A binder at this site on a DUF4326 domain-containing protein from Streptomyces faces a mixed surface. Aromatic and methionine side chains, which favor burial, lie among acidic groups that need water or polar partners. The binder is a 123-residue nanobody (VHH), numbered sequentially along its chain rather than by an antibody scheme.

Target sequence: MSQTRIQRKRTPGWRLADATTNPLGAVIVSRPSRFGNPFTIKDAIEAEWSDPHSACAEMYGEWLRVGTEGGWFNETYRIGKQAFDRRRVLADLHLLRGKDLACTCPLDKPCHADVLLKLANQPEGVA

Starting nanobody: QVQLVETGGGLVQAGGSLRLSCVASGGISRRDNFGWFRQAPGKERDFVAGIRLAFGFTYYQDSVKGRFTISRDNAKNTVYLQMNSLKPEDTAVYYCKALIYASRDMSDYYDVWGRGTLVTVSS

Modelled complex:
């Protein structure tokens, strides 16, 4: 399977179906999707991380991996009227398996879509 | 290294309130995470509440939701735990814990604990 990350563009006329050659299709994983990253680039810049894109992607991965164990994350985060629920993301990872994942991040930058690609395409029985 | 000092513990009647303070020395950054844990006699240390400063999120153990509030005063490098509607089962030594990022690189971090402050809730 050759699933990959694709960039969702803001240009007029851009369509997800045109951006993928994957026969299984593609899924948008940027906000407001349930698969969106609640750890925003704006917040990472305000925190003065040296690589804000990497920080957001790593935080997303840690959130999904660790959850509320250790006390550093919630199960659910809210941004405006949108909720991002860790358990729902994990339960729905199977919907992403084998598909291209689209986010607005430039392809040369780390993105939470990279985390989702890895998690959704793990061999069966991997923790 | 950052050091944490808890204050505000004491004896209070059930239904009462207390405010715990955790003062961080040595400078803290927007990247650092703080949490409150508690240990009742004979029990393991349990998570109570946390605040992730870099992303502004707070989170709570289910048994304290709606009664406890974690907050921060940036000017004082202090993290607070406001405890309302206290119950005898809240009796414990309360510890402040921080996850400190020593640099602007996420791989450069360490944990630190405070010495604790005793909270006793009388029935």
């Amino acid at each position: 399977m050759s699933q990959t990350r694709i960039q969702r563009k803001r240009t007029p006329g851009w369509r997800l179906a045109d951006a993928t050659t994957n026969p299984l299709g593609a899924v948008i994983v940027s906000r407001p999707s349930r698969f969106g990253n609640p750890f925003t680039i704006k917040d990472a810049i305000e925190a003065e991380w040296s690589d804000p894109h990497s920080a957001c992607a790593e935080m997303y991965g840690e959130w999904l991996r660790v959850g509320t164990e250790g006390g550093w994350f919630n199960e659910t985060y809210r941004i405006g009227k949108q909720a991002f629920d860790r358990r729902r993301v994990l339960a729905d990872l199977h919907l992403l398996r084998g598909k291209d994942l689209a986010c607005t991040c430039p392809l040369d930058k780390p993105c939470h879509a990279d985390v989702l690609l890895k998690l959704a395409n793990q061999p069966e029985g991997v923790a | 290294q950052v050091q944490l000092v808890e204050t505000g513990g004491g004896l209070v009647q059930a239904g009462g309130s207390l405010r715990l303070s955790c003062v961080a020395s040595g400078g803290i950054s927007r990247r650092d995470n703080f949490g409150w844990f508690r240990q009742a006699p004979g029990k393991e240390r349990d998570f109570v509440a946390g605040i992730r400063l870099a992303f502004g999120f707070t989170y709570y153990q289910d048994s304290v939701k709606g009664r406890f509030t974690i907050s921060r005063d940036n000017a004082k490098n202090t993290v607070y735990l406001q405890m309302n509607s206290l119950k005898p089962e809240d009796t414990a030594v309360y510890y402040c814990k921080a996850l400190i990022y020593a640099s602007r690189d996420m791989s450069d971090y360490y944990d630190v604990w405070g010495r604790g402050t005793l909270v006793t809730v009388s029935s």

All structures and binding changes described here are computational predictions, not experimental observations. Each candidate is built on, and compared with, the current lead. At first this is the starting nanobody, which has no reliably modelled binding arrangement.

## Candidate 1: M106P

The predicted effect of M106P, in CDR3, is to weaken binding, and it is discarded. Proline removes a flexible hydrophobic side chain and constrains the loop, but neither version docks convincingly, so contacts cannot explain the difference.

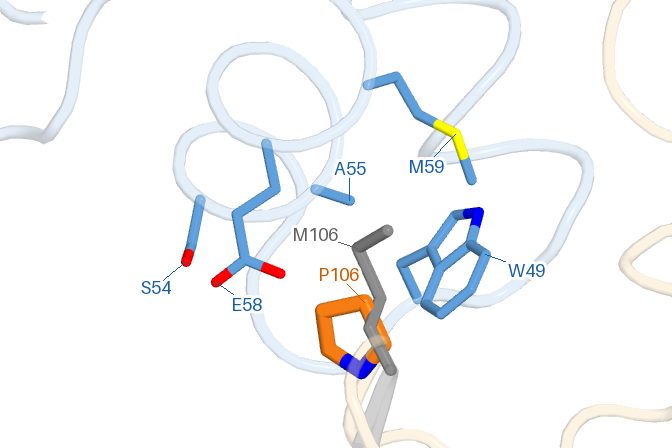
M106P near target Trp49, Ala55, Glu58 and Met59, with the old side chain gray, the new one orange and target residues blue. The close-ups each come from a single predicted structure, whose polar contacts are dashed; a bond that most other predictions lack is treated as absent in the text.

## Candidate 2: R30E

The R30E variant, altered in CDR1, is predicted to engage the target less strongly than the current lead and is dropped. Charge reversal may be unhelpful against an acidic surface, although both placements are too uncertain to show this.

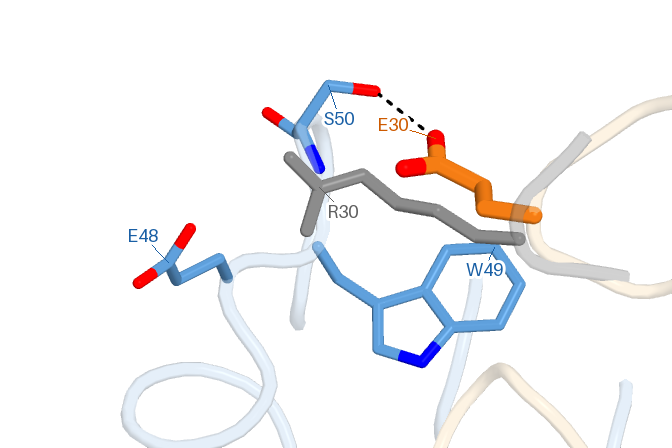
R30E near target Glu48, Trp49 and Ser50, with the old binder superimposed on the new pose.

## Candidate 3: R30Y and L99F

With R30Y in CDR1 and L99F in CDR3, the nanobody is expected to bind more loosely, so neither is kept. The added aromatic rings produce no dependable docking, and their effects cannot be separated.

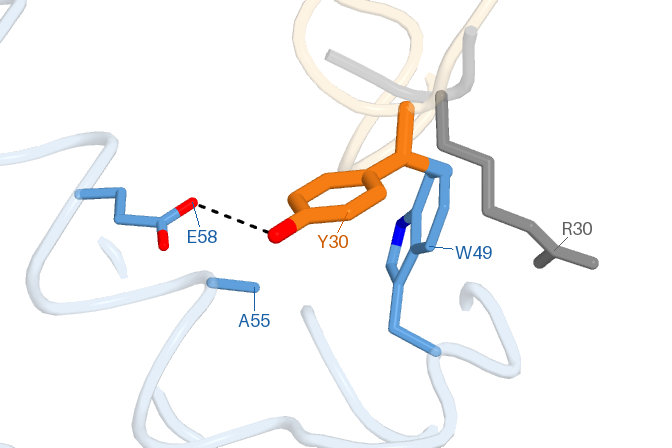
R30Y near target Trp49, Ala55 and Glu58, with the old binder overlaid on the new pose.

## Candidate 4: R52I

R52I, in CDR2, greatly strengthens predicted binding, and this candidate becomes the current lead. A well-defined complex emerges, with Ile52 resting against target Met59 and Phe73. The likely reason is that a compact hydrocarbon suits this nonpolar patch, where arginine would have to bury a charge.

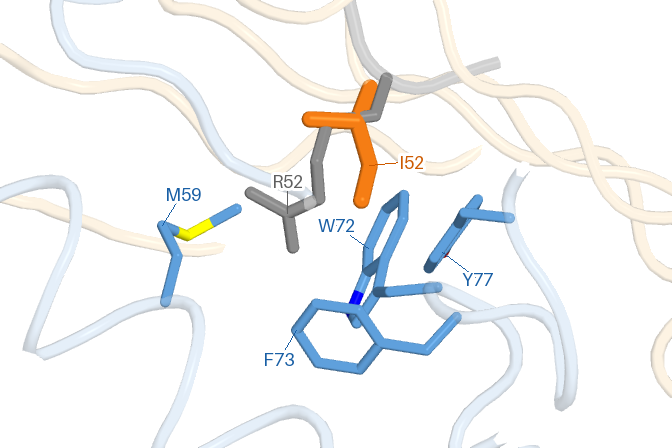
R52I beside target Met59, Trp72, Phe73 and Tyr77.

## Candidate 5: Y59L and A98W

The variant combining Y59L in CDR2 with A98W in CDR3 engages the target less strongly in the model and is set aside. Leu59 retains tyrosine's packing against target Phe73 and Asn74 but loses Thr68. Ala98 grazes target Trp72, whereas the much larger Trp98 finds no lasting contact. Either change could be responsible.

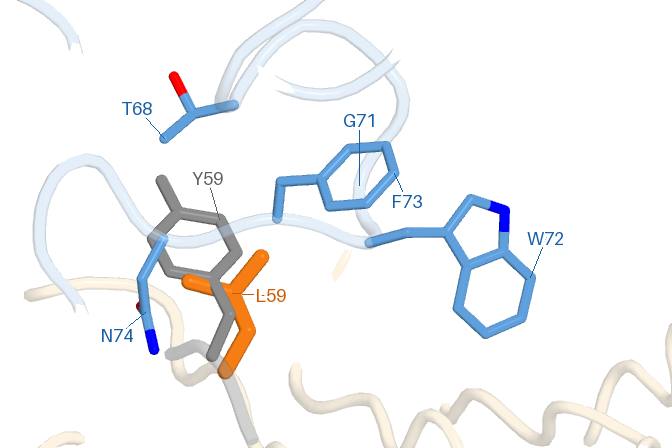
Y59L beside target Thr68, Phe73 and Asn74.

## Candidate 6: F34Y and F57Y

With F34Y in CDR1 and F57Y in CDR2, the nanobody is predicted to bind more tightly, and both are carried forward. Residue 34 only brushes target Trp72 before and after. Tyr57 keeps phenylalanine's packing against target Pro38, Phe39 and Tyr77, gives up Ile79, and hydrogen-bonds to the Pro38 backbone. That bond plausibly helps, though neither substitution is isolated.

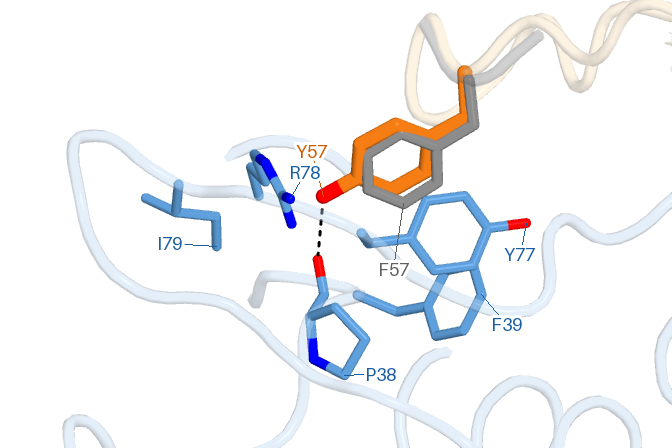
F57Y among target Pro38, Phe39, Tyr77 and Ile79.

## Candidate 7: G35H

The computed effect of G35H, in CDR1, is to weaken binding sharply, and it is rejected. Gly35 lies at the edge of contact with target Trp72; with histidine, the complex is no longer well defined. A rigid ring may be hard to accommodate where there was no side chain.

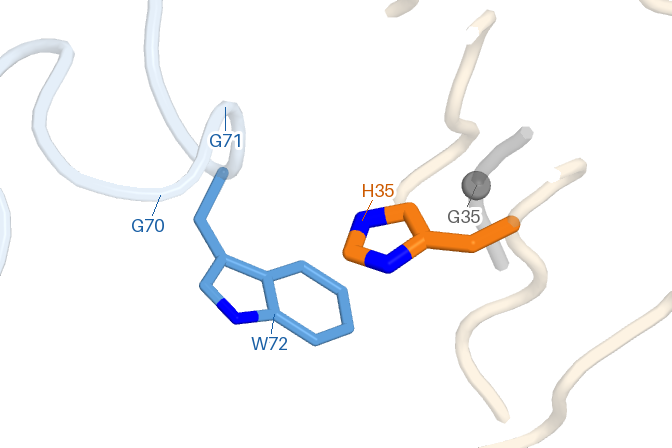
G35H near target Gly70, Gly71 and Trp72.

## Candidate 8: G35E

The G35E variant is predicted to engage the target far less strongly than the current lead, which stands. Glycine's light touch on target Trp72 again gives way to uncertain docking. A carboxylate may be poorly satisfied beside this ring and the neighboring backbone carbonyls.

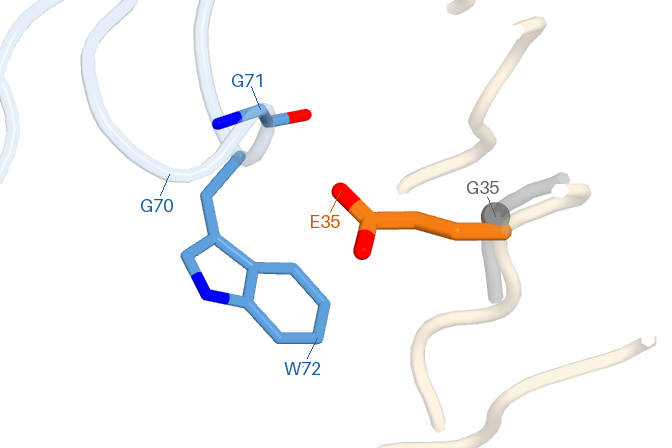
G35E near target Gly70, Gly71 and Trp72.

## Candidate 9: R30Q and Y34G

With R30Q and Y34G together in CDR1, the nanobody is expected to bind much more loosely, and the pair is discarded. In the current lead, Arg30 forms a salt bridge with target Glu48, hydrogen-bonds to the Glu46 backbone and lies against Ala47, while Tyr34 skims Trp72. The variant has no trustworthy placement. Glutamine cannot form the salt bridge and glycine may loosen the fold, so either could contribute.

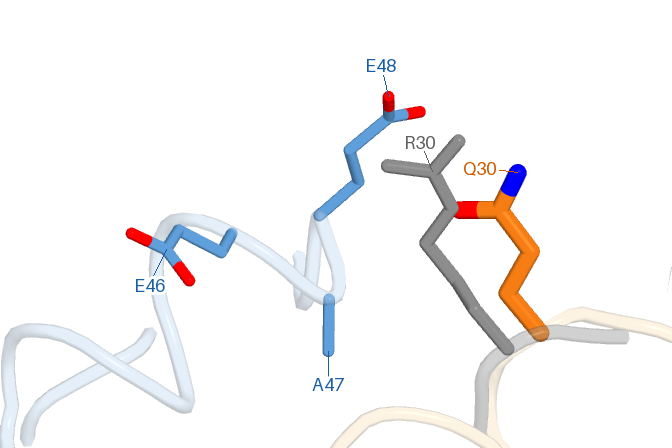
R30Q near target Glu46, Ala47 and Glu48, with the variant superimposed on the earlier design's pose.

## Candidate 10: L99E

L99E, in CDR3, weakens predicted binding and is not retained. Glu99 packs against target Trp72, as leucine does, and adds a hydrogen bond to it. However, binder Arg30 loses its Glu48 salt bridge and its bond to the Glu46 backbone. These losses, perhaps with the cost of desolvating glutamate, appear to outweigh the local gain.

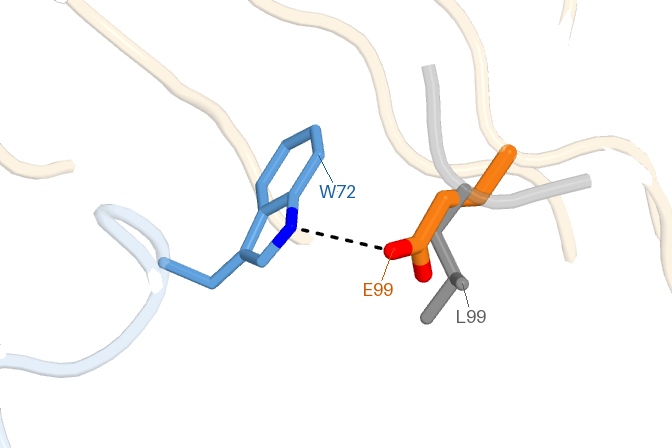
L99E beside target Trp72.

## Candidate 11: A54G and S103P

The variant carrying A54G in CDR2 and S103P in CDR3 engages the target far less strongly in the model and is dropped. Ala54 lightly touches target Asp43, Ala47 and Trp49, and Ser103 grazes Trp49; afterward, docking is unreliable. Such marginal contacts explain little, and either substitution might disturb loop shape.

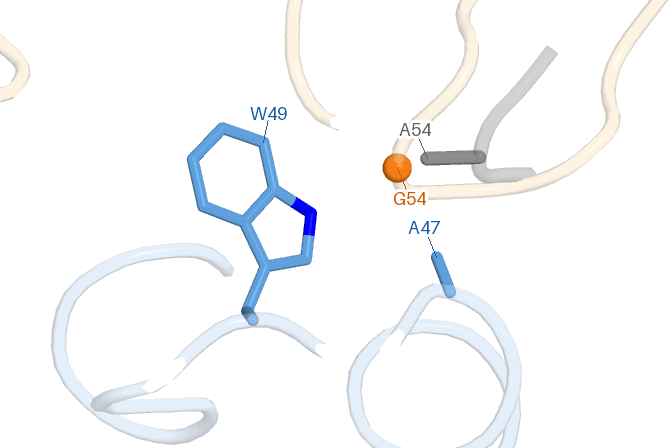
A54G near target Ala47 and Trp49.

## Candidate 12: A54H

With A54H alone, the nanobody is predicted to bind much more loosely, leaving the current lead unchanged. Alanine's faint contacts with target Asp43, Ala47 and Trp49 give way to an ill-defined complex. The space may fit a methyl group but not an imidazole ring.

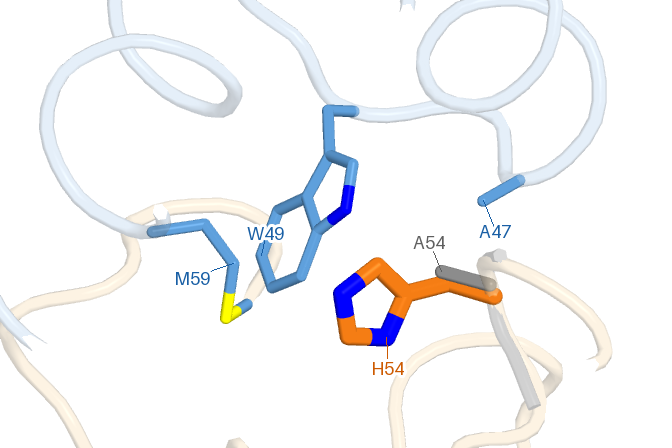
A54H near target Ala47, Trp49 and Met59.

## Candidate 13: Y57H

The modelled effect of Y57H, in CDR2, is to weaken binding greatly, and it is rejected. Tyr57 packs against target Pro38, Phe39 and Tyr77 and bonds to the Pro38 backbone, whereas His57 yields no credible complex. Since phenylalanine also supports docking, the larger, less polar ring probably matters beyond the hydrogen bond.

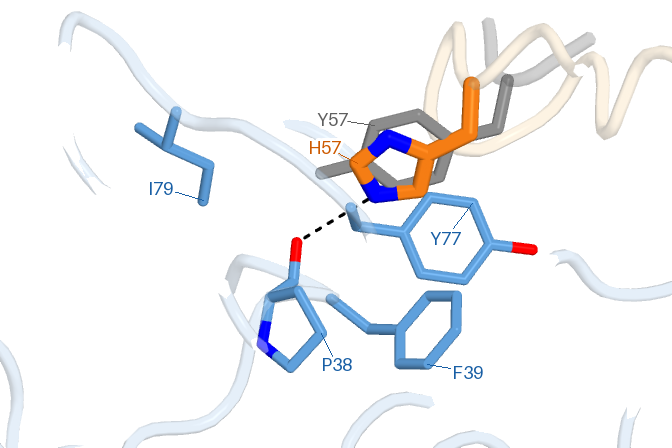
Y57H near target Pro38, Phe39, Tyr77 and Ile79.

## Candidate 14: G50L

The G50L variant, altered in CDR2, is predicted to engage the target far less strongly and is set aside. Gly50 just reaches target Gly71, and leucine leaves the placement unresolved. Two glycines allow a close approach that a branched side chain would probably obstruct.

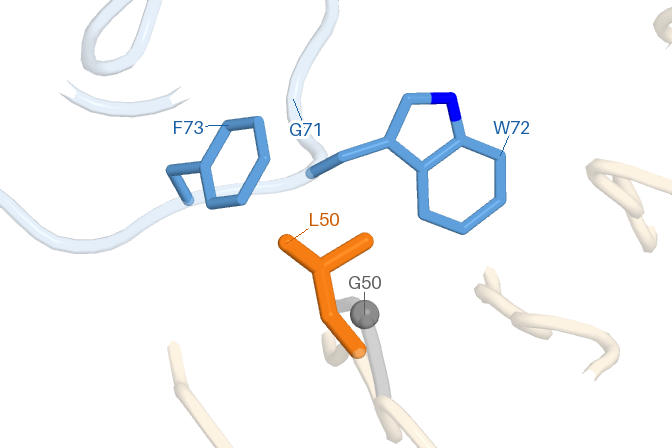
G50L near target Gly71, Trp72 and Phe73.

## Candidate 15: Y59I and A98P

With Y59I in CDR2 and A98P in CDR3, the nanobody is expected to bind much more loosely, so neither is kept. Tyr59 lies against target Thr68, Phe73 and Asn74, and Ala98 brushes Trp72; the variant does not dock convincingly. Ring loss or proline's backbone constraint could be responsible, and as in candidate 5, the two positions remain confounded.

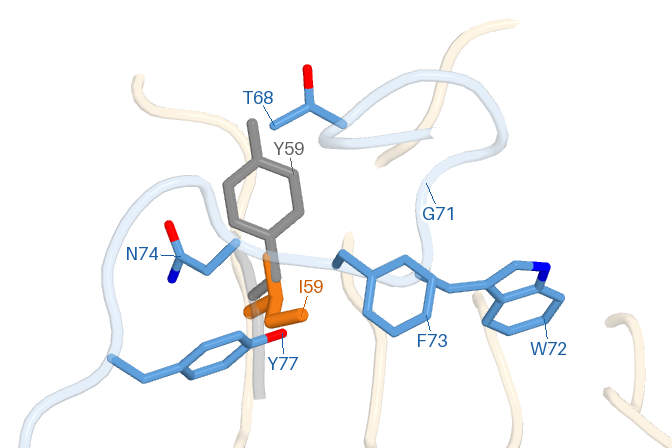
Y59I near target Thr68, Phe73 and Asn74, with the variant overlaid on the earlier design's pose.

## Candidate 16: G35R

G35R, in CDR1, weakens predicted binding and is discarded. Where glycine merely grazes target Trp72, arginine packs against it and hydrogen-bonds to the Gly70 backbone, but binder Ile52 loses its own packing against Trp72. The penalty is milder than with histidine or glutamate, so size alone is no explanation. Flexible arginine may find a polar partner while still crowding the tryptophan.

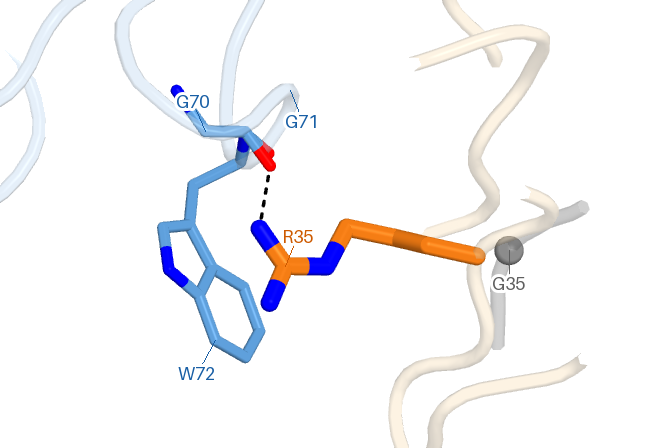
G35R beside target Gly70, Gly71 and Trp72.

## Candidate 17: Y34L

The Y34L variant, altered in CDR1, is predicted to engage the target more strongly and becomes the current lead. Leucine, like tyrosine, makes only glancing contact with target Trp72. Elsewhere, framework Phe47 of the binder gains packing against Trp72 and the Thr58 backbone hydrogen-bonds to target Asn74, while binder Tyr59 releases Phe73 and Asn74. The benefit therefore seems indirect, perhaps from a small reseating of the nanobody.

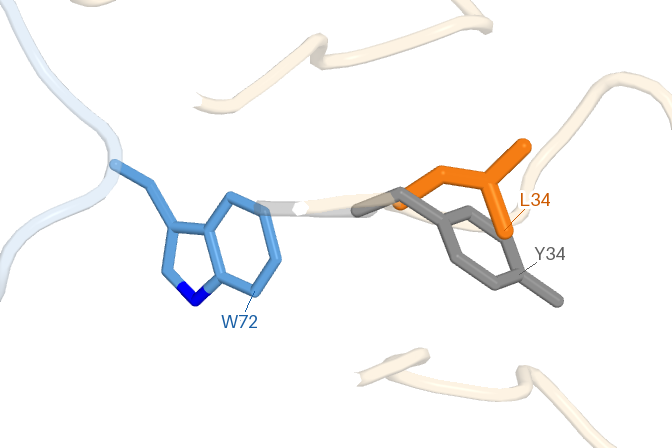
Y34L beside target Trp72.

## The resulting design

Candidate 17 is the best overall, carrying F34L, R52I and F57Y relative to the start. Its predicted binding is far stronger than the starting nanobody's, and its interface is modelled with confidence.

Final nanobody: QVQLVETGGGLVQAGGSLRLSCVASGGISRRDNLGWFRQAPGKERDFVAGIILAFGYTYYQDSVKGRFTISRDNAKNTVYLQMNSLKPEDTAVYYCKALIYASRDMSDYYDVWGRGTLVTVSS

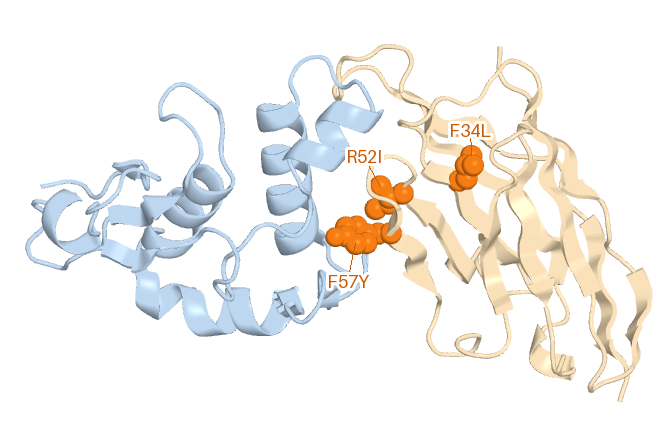
The whole final complex, with the target pale blue, the binder pale orange and side chains differing from the start shown as orange spheres.

## What the predictions favor

The predictions favor a hydrophobic center built on CDR2. Binder position 52 suits a nonpolar residue such as isoleucine against target Met59, Trp72 and Phe73. Position 57 suits a six-membered aromatic ring, with tyrosine also reaching the target's Pro38 backbone. Binder Phe55, never varied, covers target Phe39, Asp43, Ala44, Cys56 and Met59. Binder Asn33 and Phe47 adjoin Trp72, Tyr59 meets Thr68 and Gly71, and Tyr101 and Met106 lie against Trp49.

Along the acidic edge, the model places binder arginines. Arg30 pairs with target Glu48, Arg31 hydrogen-bonds to the Ala47 backbone, and Arg104 bonds to the Glu48 backbone and Ser50. Every candidate replacing Arg30 fares worse, although only R30E isolates that position.

The predictions also favor glycine at binder positions 35 and 50, alanine at 54, and leucine at 34 and 99. They disfavor arginine at 52, histidine at 57, added bulk at the small, closely approaching positions, and new hydrogen bonds near target Trp72 that cost established contacts elsewhere.